# Fitting a helical minibinder to the strands of a BON domain

The face of a β-sheet poses an awkward chemical problem. Its nonpolar side chains lie among polar and charged ones, and a binder must shield the former from water without leaving the latter short of partners. The target here, a bacterial BON domain-containing protein, presented such a mixture at a site made mostly of strands.

Target sequence: MAADVEVRRMVLREIGKRHIDTSRLDVQVFHGVVYLRGTVSGMRGHDVDLKAEMEIIRRVLRQRPGVRDVVIDLIFR

Starting sequence of the 93-residue minibinder: SGNPMARALRAIFVEMAERVERARSRREALEVVREGFGGEFRGLGRLPTARELERVFRAFRREIRRFPVFSRRDKRELLRALERLVEALRRVM

The predicted pose of the binder on its target:
């Protein structure tokens, strides 16, 4: 869906603002349901509370147009 | 049990169906759907027509059936929830 492509790009942009290594993150969007799967870790040189950071991101994303729900299924390293 | 994305979308369809079933008017029922498919009805300043609803539902069915991440069970349960919504709307249209 074209709208889902836009949502996915926005999700990647929002996560990209953080000090999180997303090289093993998979983002899927289907009709406004955002699914975050894979592994995330802190970037080298940064002490990041990954679970807390991802909860902030989930709340931010839930407020954005085109997002019905955000499902987190991540391994935190 | 089941793909979490599919479960989340199914719950959304069930909630919409329940709201349409409880609706006291055709307008109320159509407002539920306009809100629930806000992305699909982007910029629509009025209630959707039956033709517009049919187009959205047909696209949803096609995309659910084709989405490789969903199991056959996920697809069946999602389609069942969507068809409940469609039937509820048909009763007020």
């Amino acid at each position: 869906m074209a709208a889902d492509v836009e949502v996915r790009r926005m999700v990647l942009r929002e996560i990209g603002k953080r000090h999180i290594d997303t090289s093993r993150l998979d983002v899927q969007v289907f009709h406004g349901v955002v699914y975050l799967r894979g592994t995330v870790s802190g970037m080298r040189g940064h002490d990041v509370d990954l679970k807390a950071e991802m909860e902030i991101i989930r709340r931010v994303l839930r407020q954005r147009p085109g997002v019905r729900d955000v499902v987190i299924d991540l391994i935190f390293r | 049990s089941g793909n979490p994305m599919a479960r989340a979308l199914r719950a959304i369809f069930v909630e919409m169906a329940e709201r349409v079933e409880r609706a006291r008017s055709r307008r109320e029922a159509l407002e539920v759907v306009r809100e629930g498919f806000g992305g699909e009805f982007r910029g629509l300043g009025r209630l959707p027509t039956a033709r517009e609803l049919e187009r959205v539902f047909r696209a949803f069915r096609r995309e659910i059936r084709r989405f490789p991440v969903f199991s056959r069970r996920d697809k069946r349960e999602l389609l069942r929830a969507l068809e409940r919504l469609v039937e509820a709307l048909r009763r007020v249209m």

The target's strands carried F30, V33, Y35 and V71 alongside the polar Q28, while its loops supplied M1, H31 and R68. The binder met this surface with three helices and their neighboring loops. Each mutant was made from the best design so far and compared with it. All the structures and binding outcomes described here were computed, and none was measured.

## L9V

Binder L9, in helix 1, lay against target F30 and V33. With valine in its place, the design was predicted to bind far more tightly. V9 kept both partners, while binder N3, P4 and M5 gained contacts with target Y35, V71 and V29, respectively. The shorter side chain probably let the helix settle closer to the strands, outweighing the loss of a salt bridge from binder E40 to target R68. L9V was carried forward.

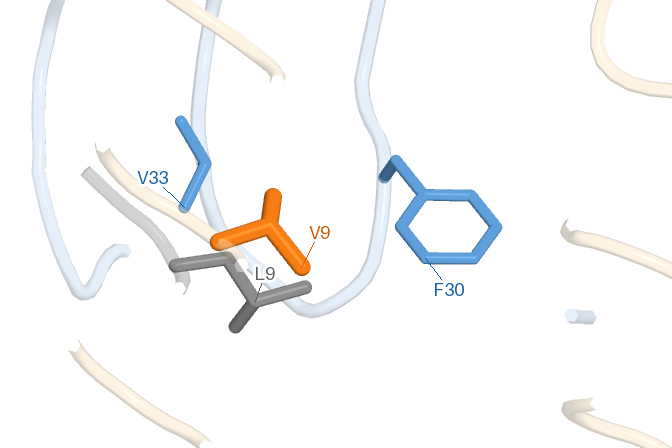
L9V beside target F30 and V33, with the old side chain in gray, the new one in orange and target residues in blue. Dashes in these pictures mark polar contacts in a single prediction; the description keeps to bonds found in a majority of the models.

## P4W

Near the start of helix 1, binder P4 touched target Y35 and V71. Tryptophan here was predicted to be harmful. Despite its size, W4 only grazed V71, and binder N3 also lost touch with Y35. The compact proline ring apparently suited a space that the broad indole could not use.

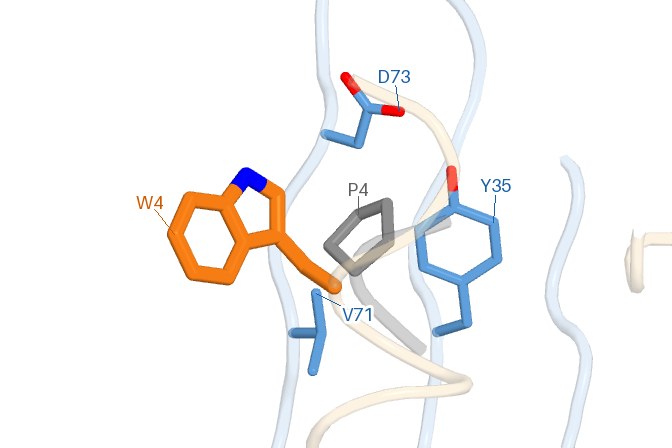
P4W with target Y35, V71 and D73.

## F37I

Binder F37, in the loop after helix 2, rested on target H31. The isoleucine mutant was predicted to bind far worse. I37 made a backbone hydrogen bond to target R68 but left H31, and binder F60 and F70 both lost target F30. A branched side chain may have been a poor replacement for a flat ring that helped position the surrounding interface.

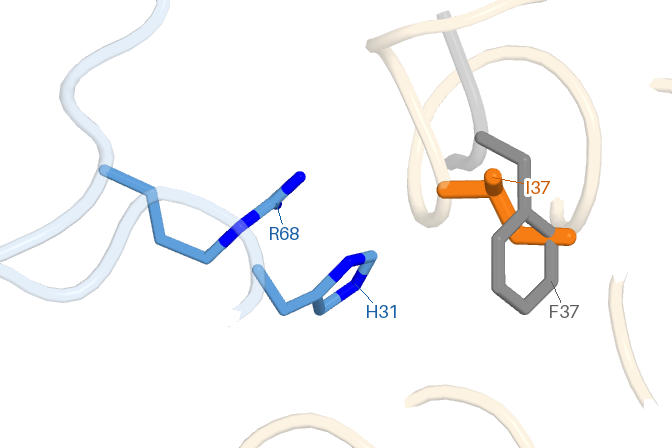
F37I with target H31 and R68.

## N3I

Just ahead of helix 1, binder N3 leaned against target Y35. Substituting isoleucine left predicted binding about the same, and N3 was retained. I3 met the same tyrosine, suggesting that a polar or a nonpolar side chain of this size could serve.

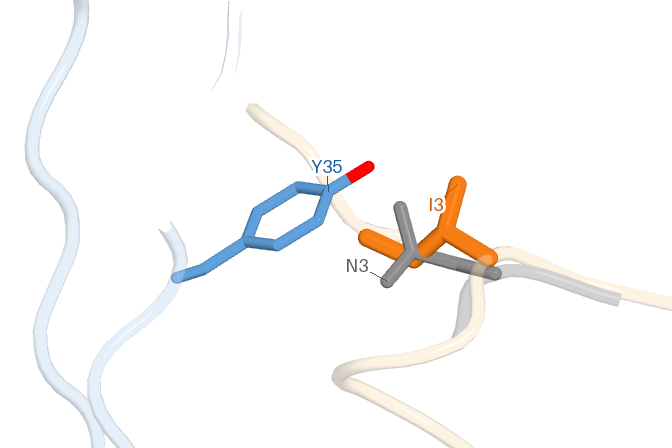
N3I beside target Y35.

## V9I

Binder V9 contacted target F30 and V33, and isoleucine enlarged it by one methylene group. This mutant was predicted to bind far more weakly. I9 kept both partners, but binder M5 lost target Q28 and binder F70 lost F30. Since isoleucine and valine are both β-branched, valine's advantage over leucine probably came from small size more than from branching.

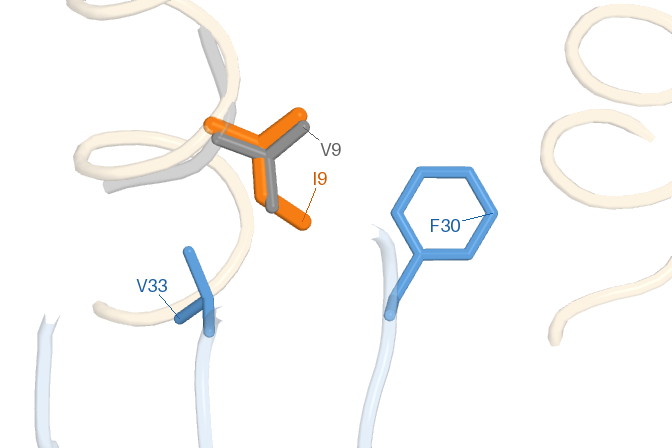
V9I with target F30 and V33.

## G36Q

In helix 2, the backbone of binder G36 formed hydrogen bonds with target H31 and R68. Glutamine was predicted to be very harmful. The bond to R68 survived, but the bond to H31 disappeared, as did the contacts of binder F13 and F37 with that histidine. Having no side chain, glycine likely allowed a close approach that glutamine obstructed.

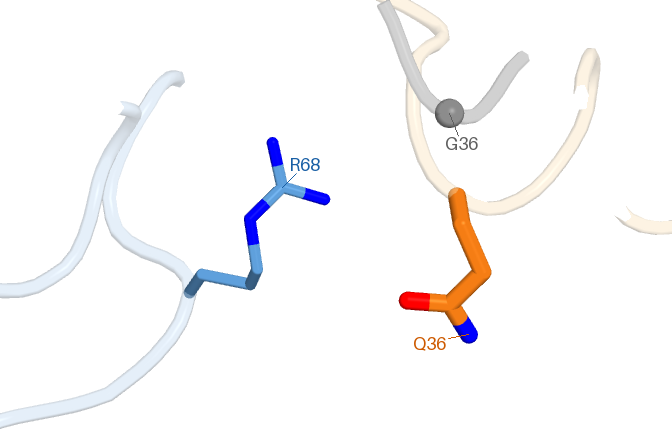
G36Q beside target R68.

## F70Y

Binder F70, in the loop after helix 3, lay against target F30. Tyrosine added only a hydroxyl group, and predicted binding became far weaker. Y70 scarcely reached F30. The hydroxyl may have displaced the ring, because it needs extra room and is costly to bury without a hydrogen-bonding partner.

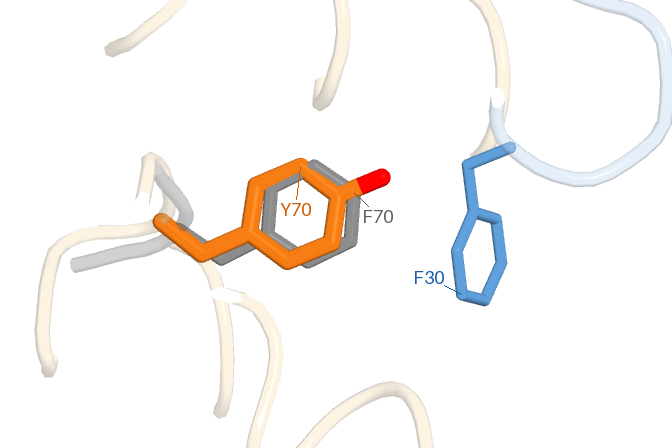
F70Y beside target F30.

## I12Y

Binder I12, in helix 1, touched target R68. The tyrosine mutant was predicted to bind worse, even though Y12 kept that contact, reached target V33 and formed a hydrogen bond to the backbone of R68. The contacts did not explain the result, a reminder that added interactions need not improve a design.

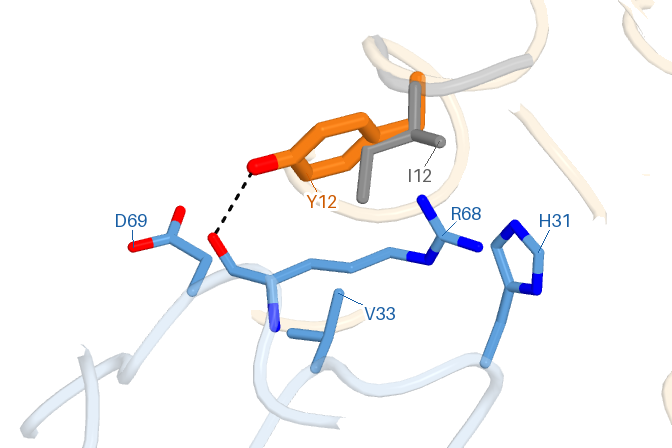
I12Y among target H31, V33, R68 and D69.

## M5A

From helix 1, binder M5 stretched across target Q28, V29, F30, V33 and Y35. Trimming it to alanine was predicted to be harmless, though no improvement, so M5 stayed. A5 touched only Y35. The methionine's long reach apparently contributed little overall, perhaps because immobilizing a flexible chain offsets some of the benefit of burying it.

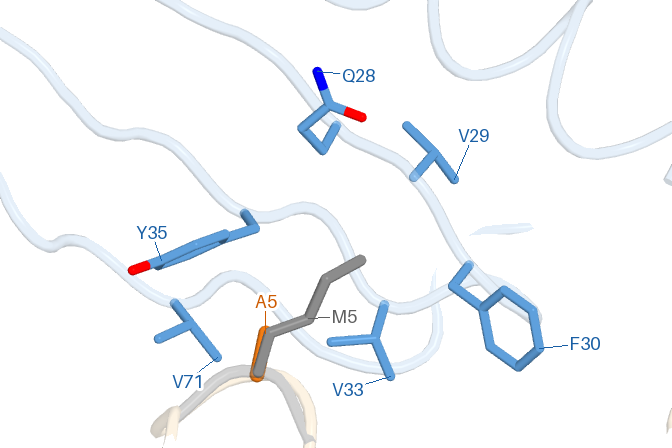
M5A with target Q28, V29, F30, V33, Y35 and V71.

## M5S

The same binder methionine, spanning the target strands from Q28 to Y35, was next replaced by serine. Binding was predicted to be weaker. Like alanine, S5 touched only Y35, so lost reach alone could not account for the difference. Serine's polarity, or its lower tendency to form a helix, was the likelier cause.

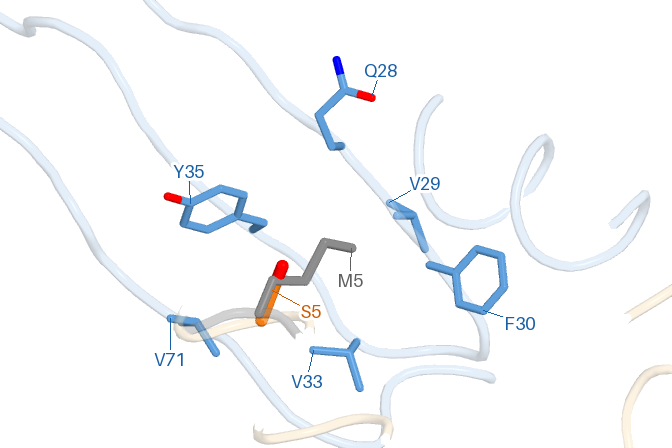
M5S with target Q28, V29, F30, V33, Y35 and V71.

## V9M

Methionine put a long, flexible chain where binder V9 met target F30 and V33. The mutant was predicted to bind far worse. M9 exchanged V33 for target H31, and the contacts that binder N3, P4 and M5 had gained with L9V vanished. Leucine, isoleucine and methionine had thus all fared much worse than valine, consistent with a space too tight for larger side chains.

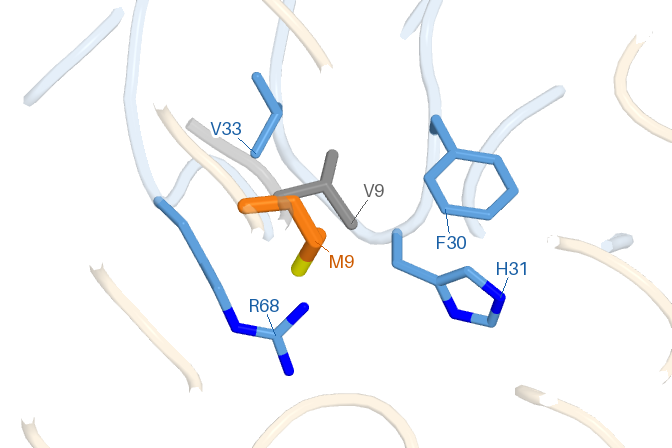
V9M among target F30, H31, V33 and R68.

## V69S

Binder V69, in the loop after helix 3, rested against target Q28. Serine made little difference to predicted binding and was not adopted. S69 formed a hydrogen bond to Q28, and binder V9 gained a contact with target H31. Beside a polar partner, trading nonpolar contact for a hydrogen bond seemed to be an even exchange.

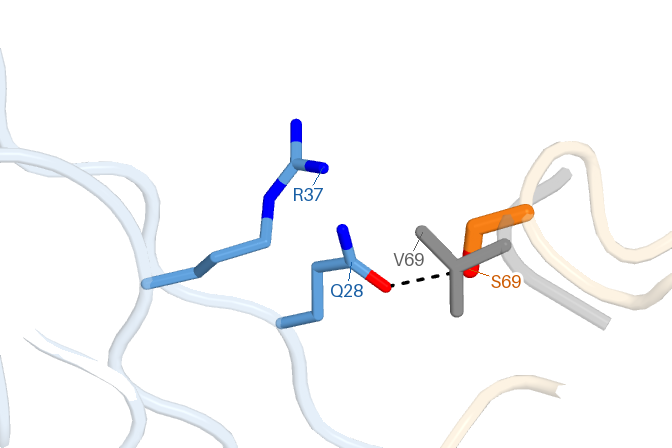
V69S with target Q28 and R37.

## G38S

Binder G38, in the loop after helix 2, only brushed target R68. With serine there, the design was predicted to bind better. S38 had equally little contact with R68. Binder E40 now touched target M1, but that had also happened in neutral and worse mutants, so the contacts offered no clear explanation. Serine may have steadied the loop by restricting its backbone. L9V/G38S became the best design so far.

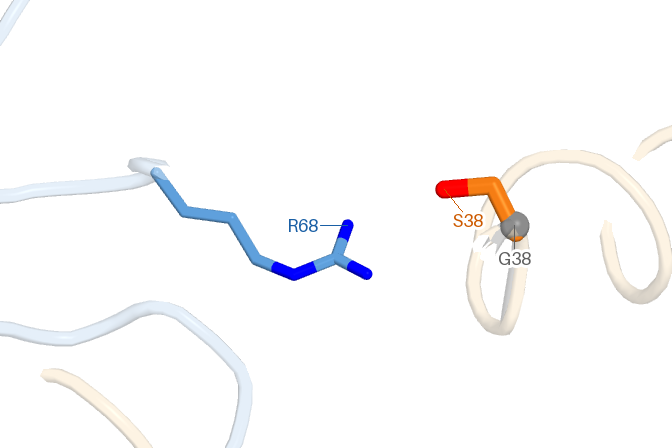
G38S beside target R68.

## F70Y in the L9V/G38S background

Binder F70 still lay against target F30 when tyrosine was tried in the new background. Again the substitution was predicted to be very harmful. This time Y70 stayed in contact with F30, so ring displacement could not explain both results. The cost of placing a hydroxyl in nonpolar surroundings was a more plausible common cause.

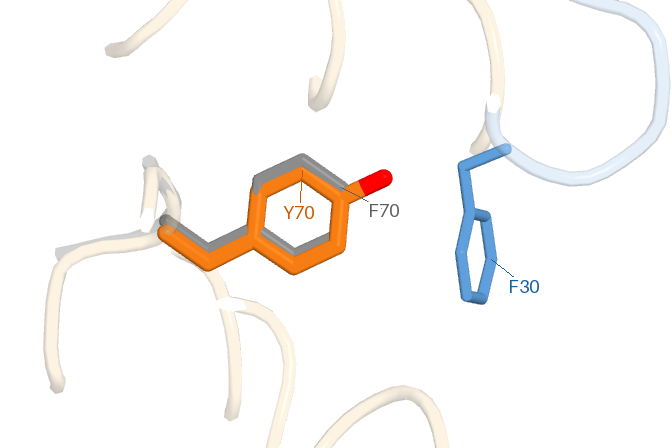
F70Y beside target F30.

## F70D

Aspartate replaced the ring of binder F70, which touched target F30, with a short, charged side chain. This mutant was predicted to bind far more weakly. D70 found no lasting partner on the target, binder F67 and V69 lost target Q28, and binder E40 lost target M1. Together with the tyrosine mutants, this suggested that position 70 needed a nonpolar group, which might also support its loop.

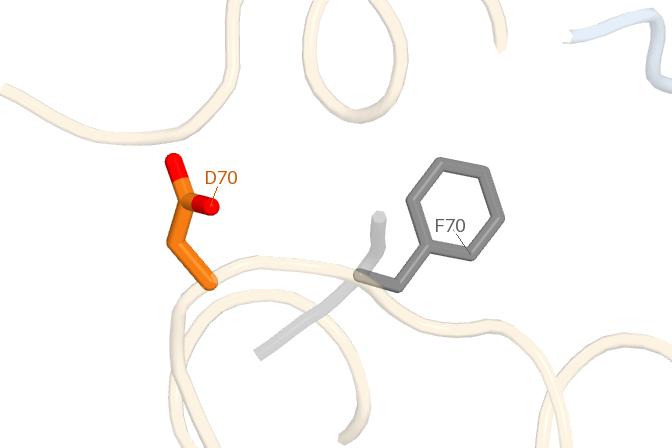
F70D, with the old binder overlaid on the new pose and no target residue near enough to be drawn.

## E40D

Binder E40, in the loop after helix 2, contacted target M1. Aspartate, equal in charge but one methylene shorter, was predicted to make binding far worse. D40 only skimmed target H31. Binder E63 gained a hydrogen bond to that histidine, but binder F13 and G36 lost their interactions with it. The shorter side chain may have disturbed the loop and its fit around H31.

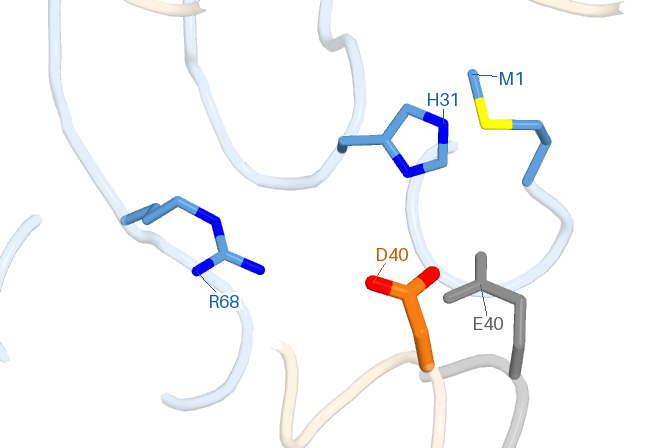
E40D with target M1, H31 and R68.

## I64R

From helix 3, binder I64 pressed against target F30. The arginine mutant was predicted to bind far worse. R64 made only glancing contact with the ring, while binder F60 lost target M1 and binder V69 lost target Q28. A long, charged side chain was probably ill suited to the nonpolar cluster around F30.

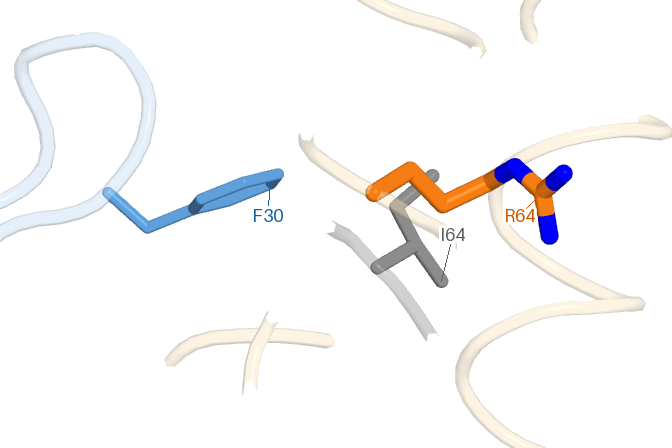
I64R beside target F30.

## F67N

Binder F67, in the loop after helix 3, covered target Q28, V29 and F30. Asparagine was predicted to be harmless but offered no gain, and F67 remained. N67 hardly met F30, while binder V9 picked up target H31. Unlike nearby F70, this ring seemed dispensable, perhaps because it lay nearer the edge of the cluster.

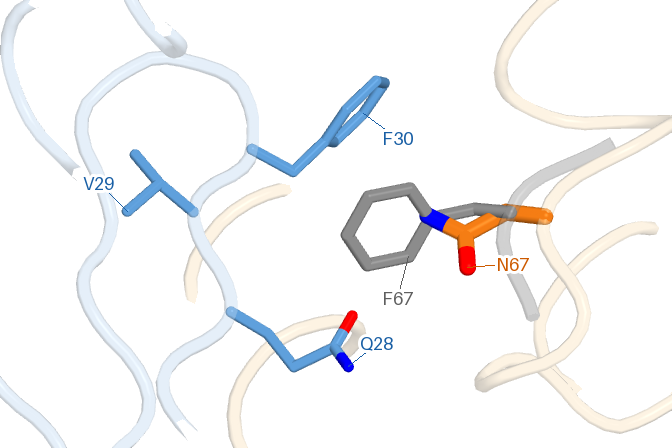
F67N with target Q28, V29 and F30.

## F60H

Binder F60, in helix 3, touched target M1, F30 and H31. The histidine mutant was predicted to bind more tightly. H60 preserved those contacts and added a hydrogen bond to H31. Elsewhere, binder N3 formed a hydrogen bond to target Y35, binder F13 reached target F30, binder V69 moved from target Q28 to Y35, and binder E40 left target M1. Histidine probably suited this partly polar spot by combining a flat ring with hydrogen-bonding nitrogens. F60H was kept.

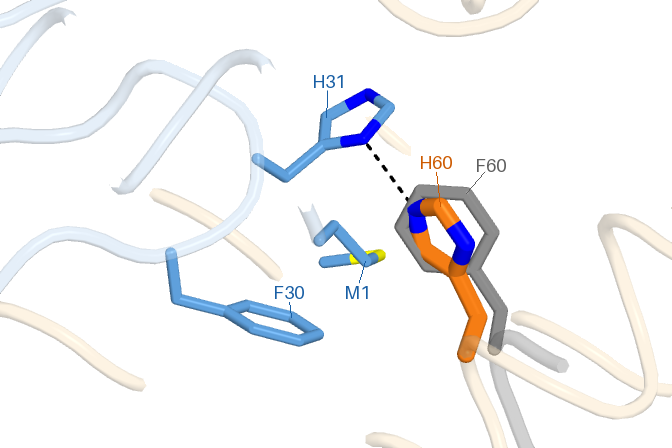
F60H with target M1, F30 and H31.

## L9V/G38S/F60H

The best design overall carried L9V/G38S/F60H. It was predicted to bind far better than the starting design, and its interface was modelled with confidence.

Final sequence: SGNPMARAVRAIFVEMAERVERARSRREALEVVREGFSGEFRGLGRLPTARELERVFRAHRREIRRFPVFSRRDKRELLRALERLVEALRRVM

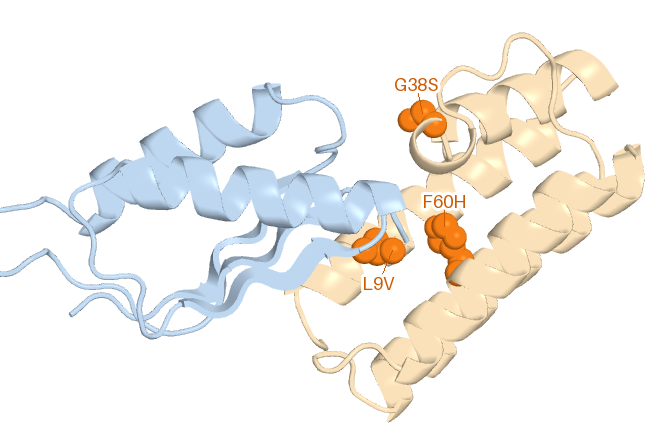
The final complex, with the target in pale blue, the binder in pale orange and the side chains that differ from the start as orange spheres.

## What the predictions favored for this target

The predictions favored a close, largely nonpolar enclosure for target F30. In the binder, this meant a small valine at position 9, a hydrophobic isoleucine at 64 and phenylalanine at 70. Around target H31, they favored a binder with glycine at 36, an aromatic ring at 37 and a ring capable of hydrogen bonding at 60. In the loop after helix 2, serine was preferred to glycine at 38 and glutamate to aspartate at 40. Near target Y35 and V71, a compact proline at binder position 4 did better than tryptophan.

The binder changes to avoid were added bulk at 4, 9, 12 or 36, a charge at 64 or 70, a hydroxyl on the ring at 70, and serine at 5. By contrast, N3I, M5A, F67N and V69S were each predicted to be harmless. Since M5 and F67 both covered a broad area, extent of contact was a poor guide to importance. Predicted binding depended more on side chains of suitable size and polarity around target F30 and H31.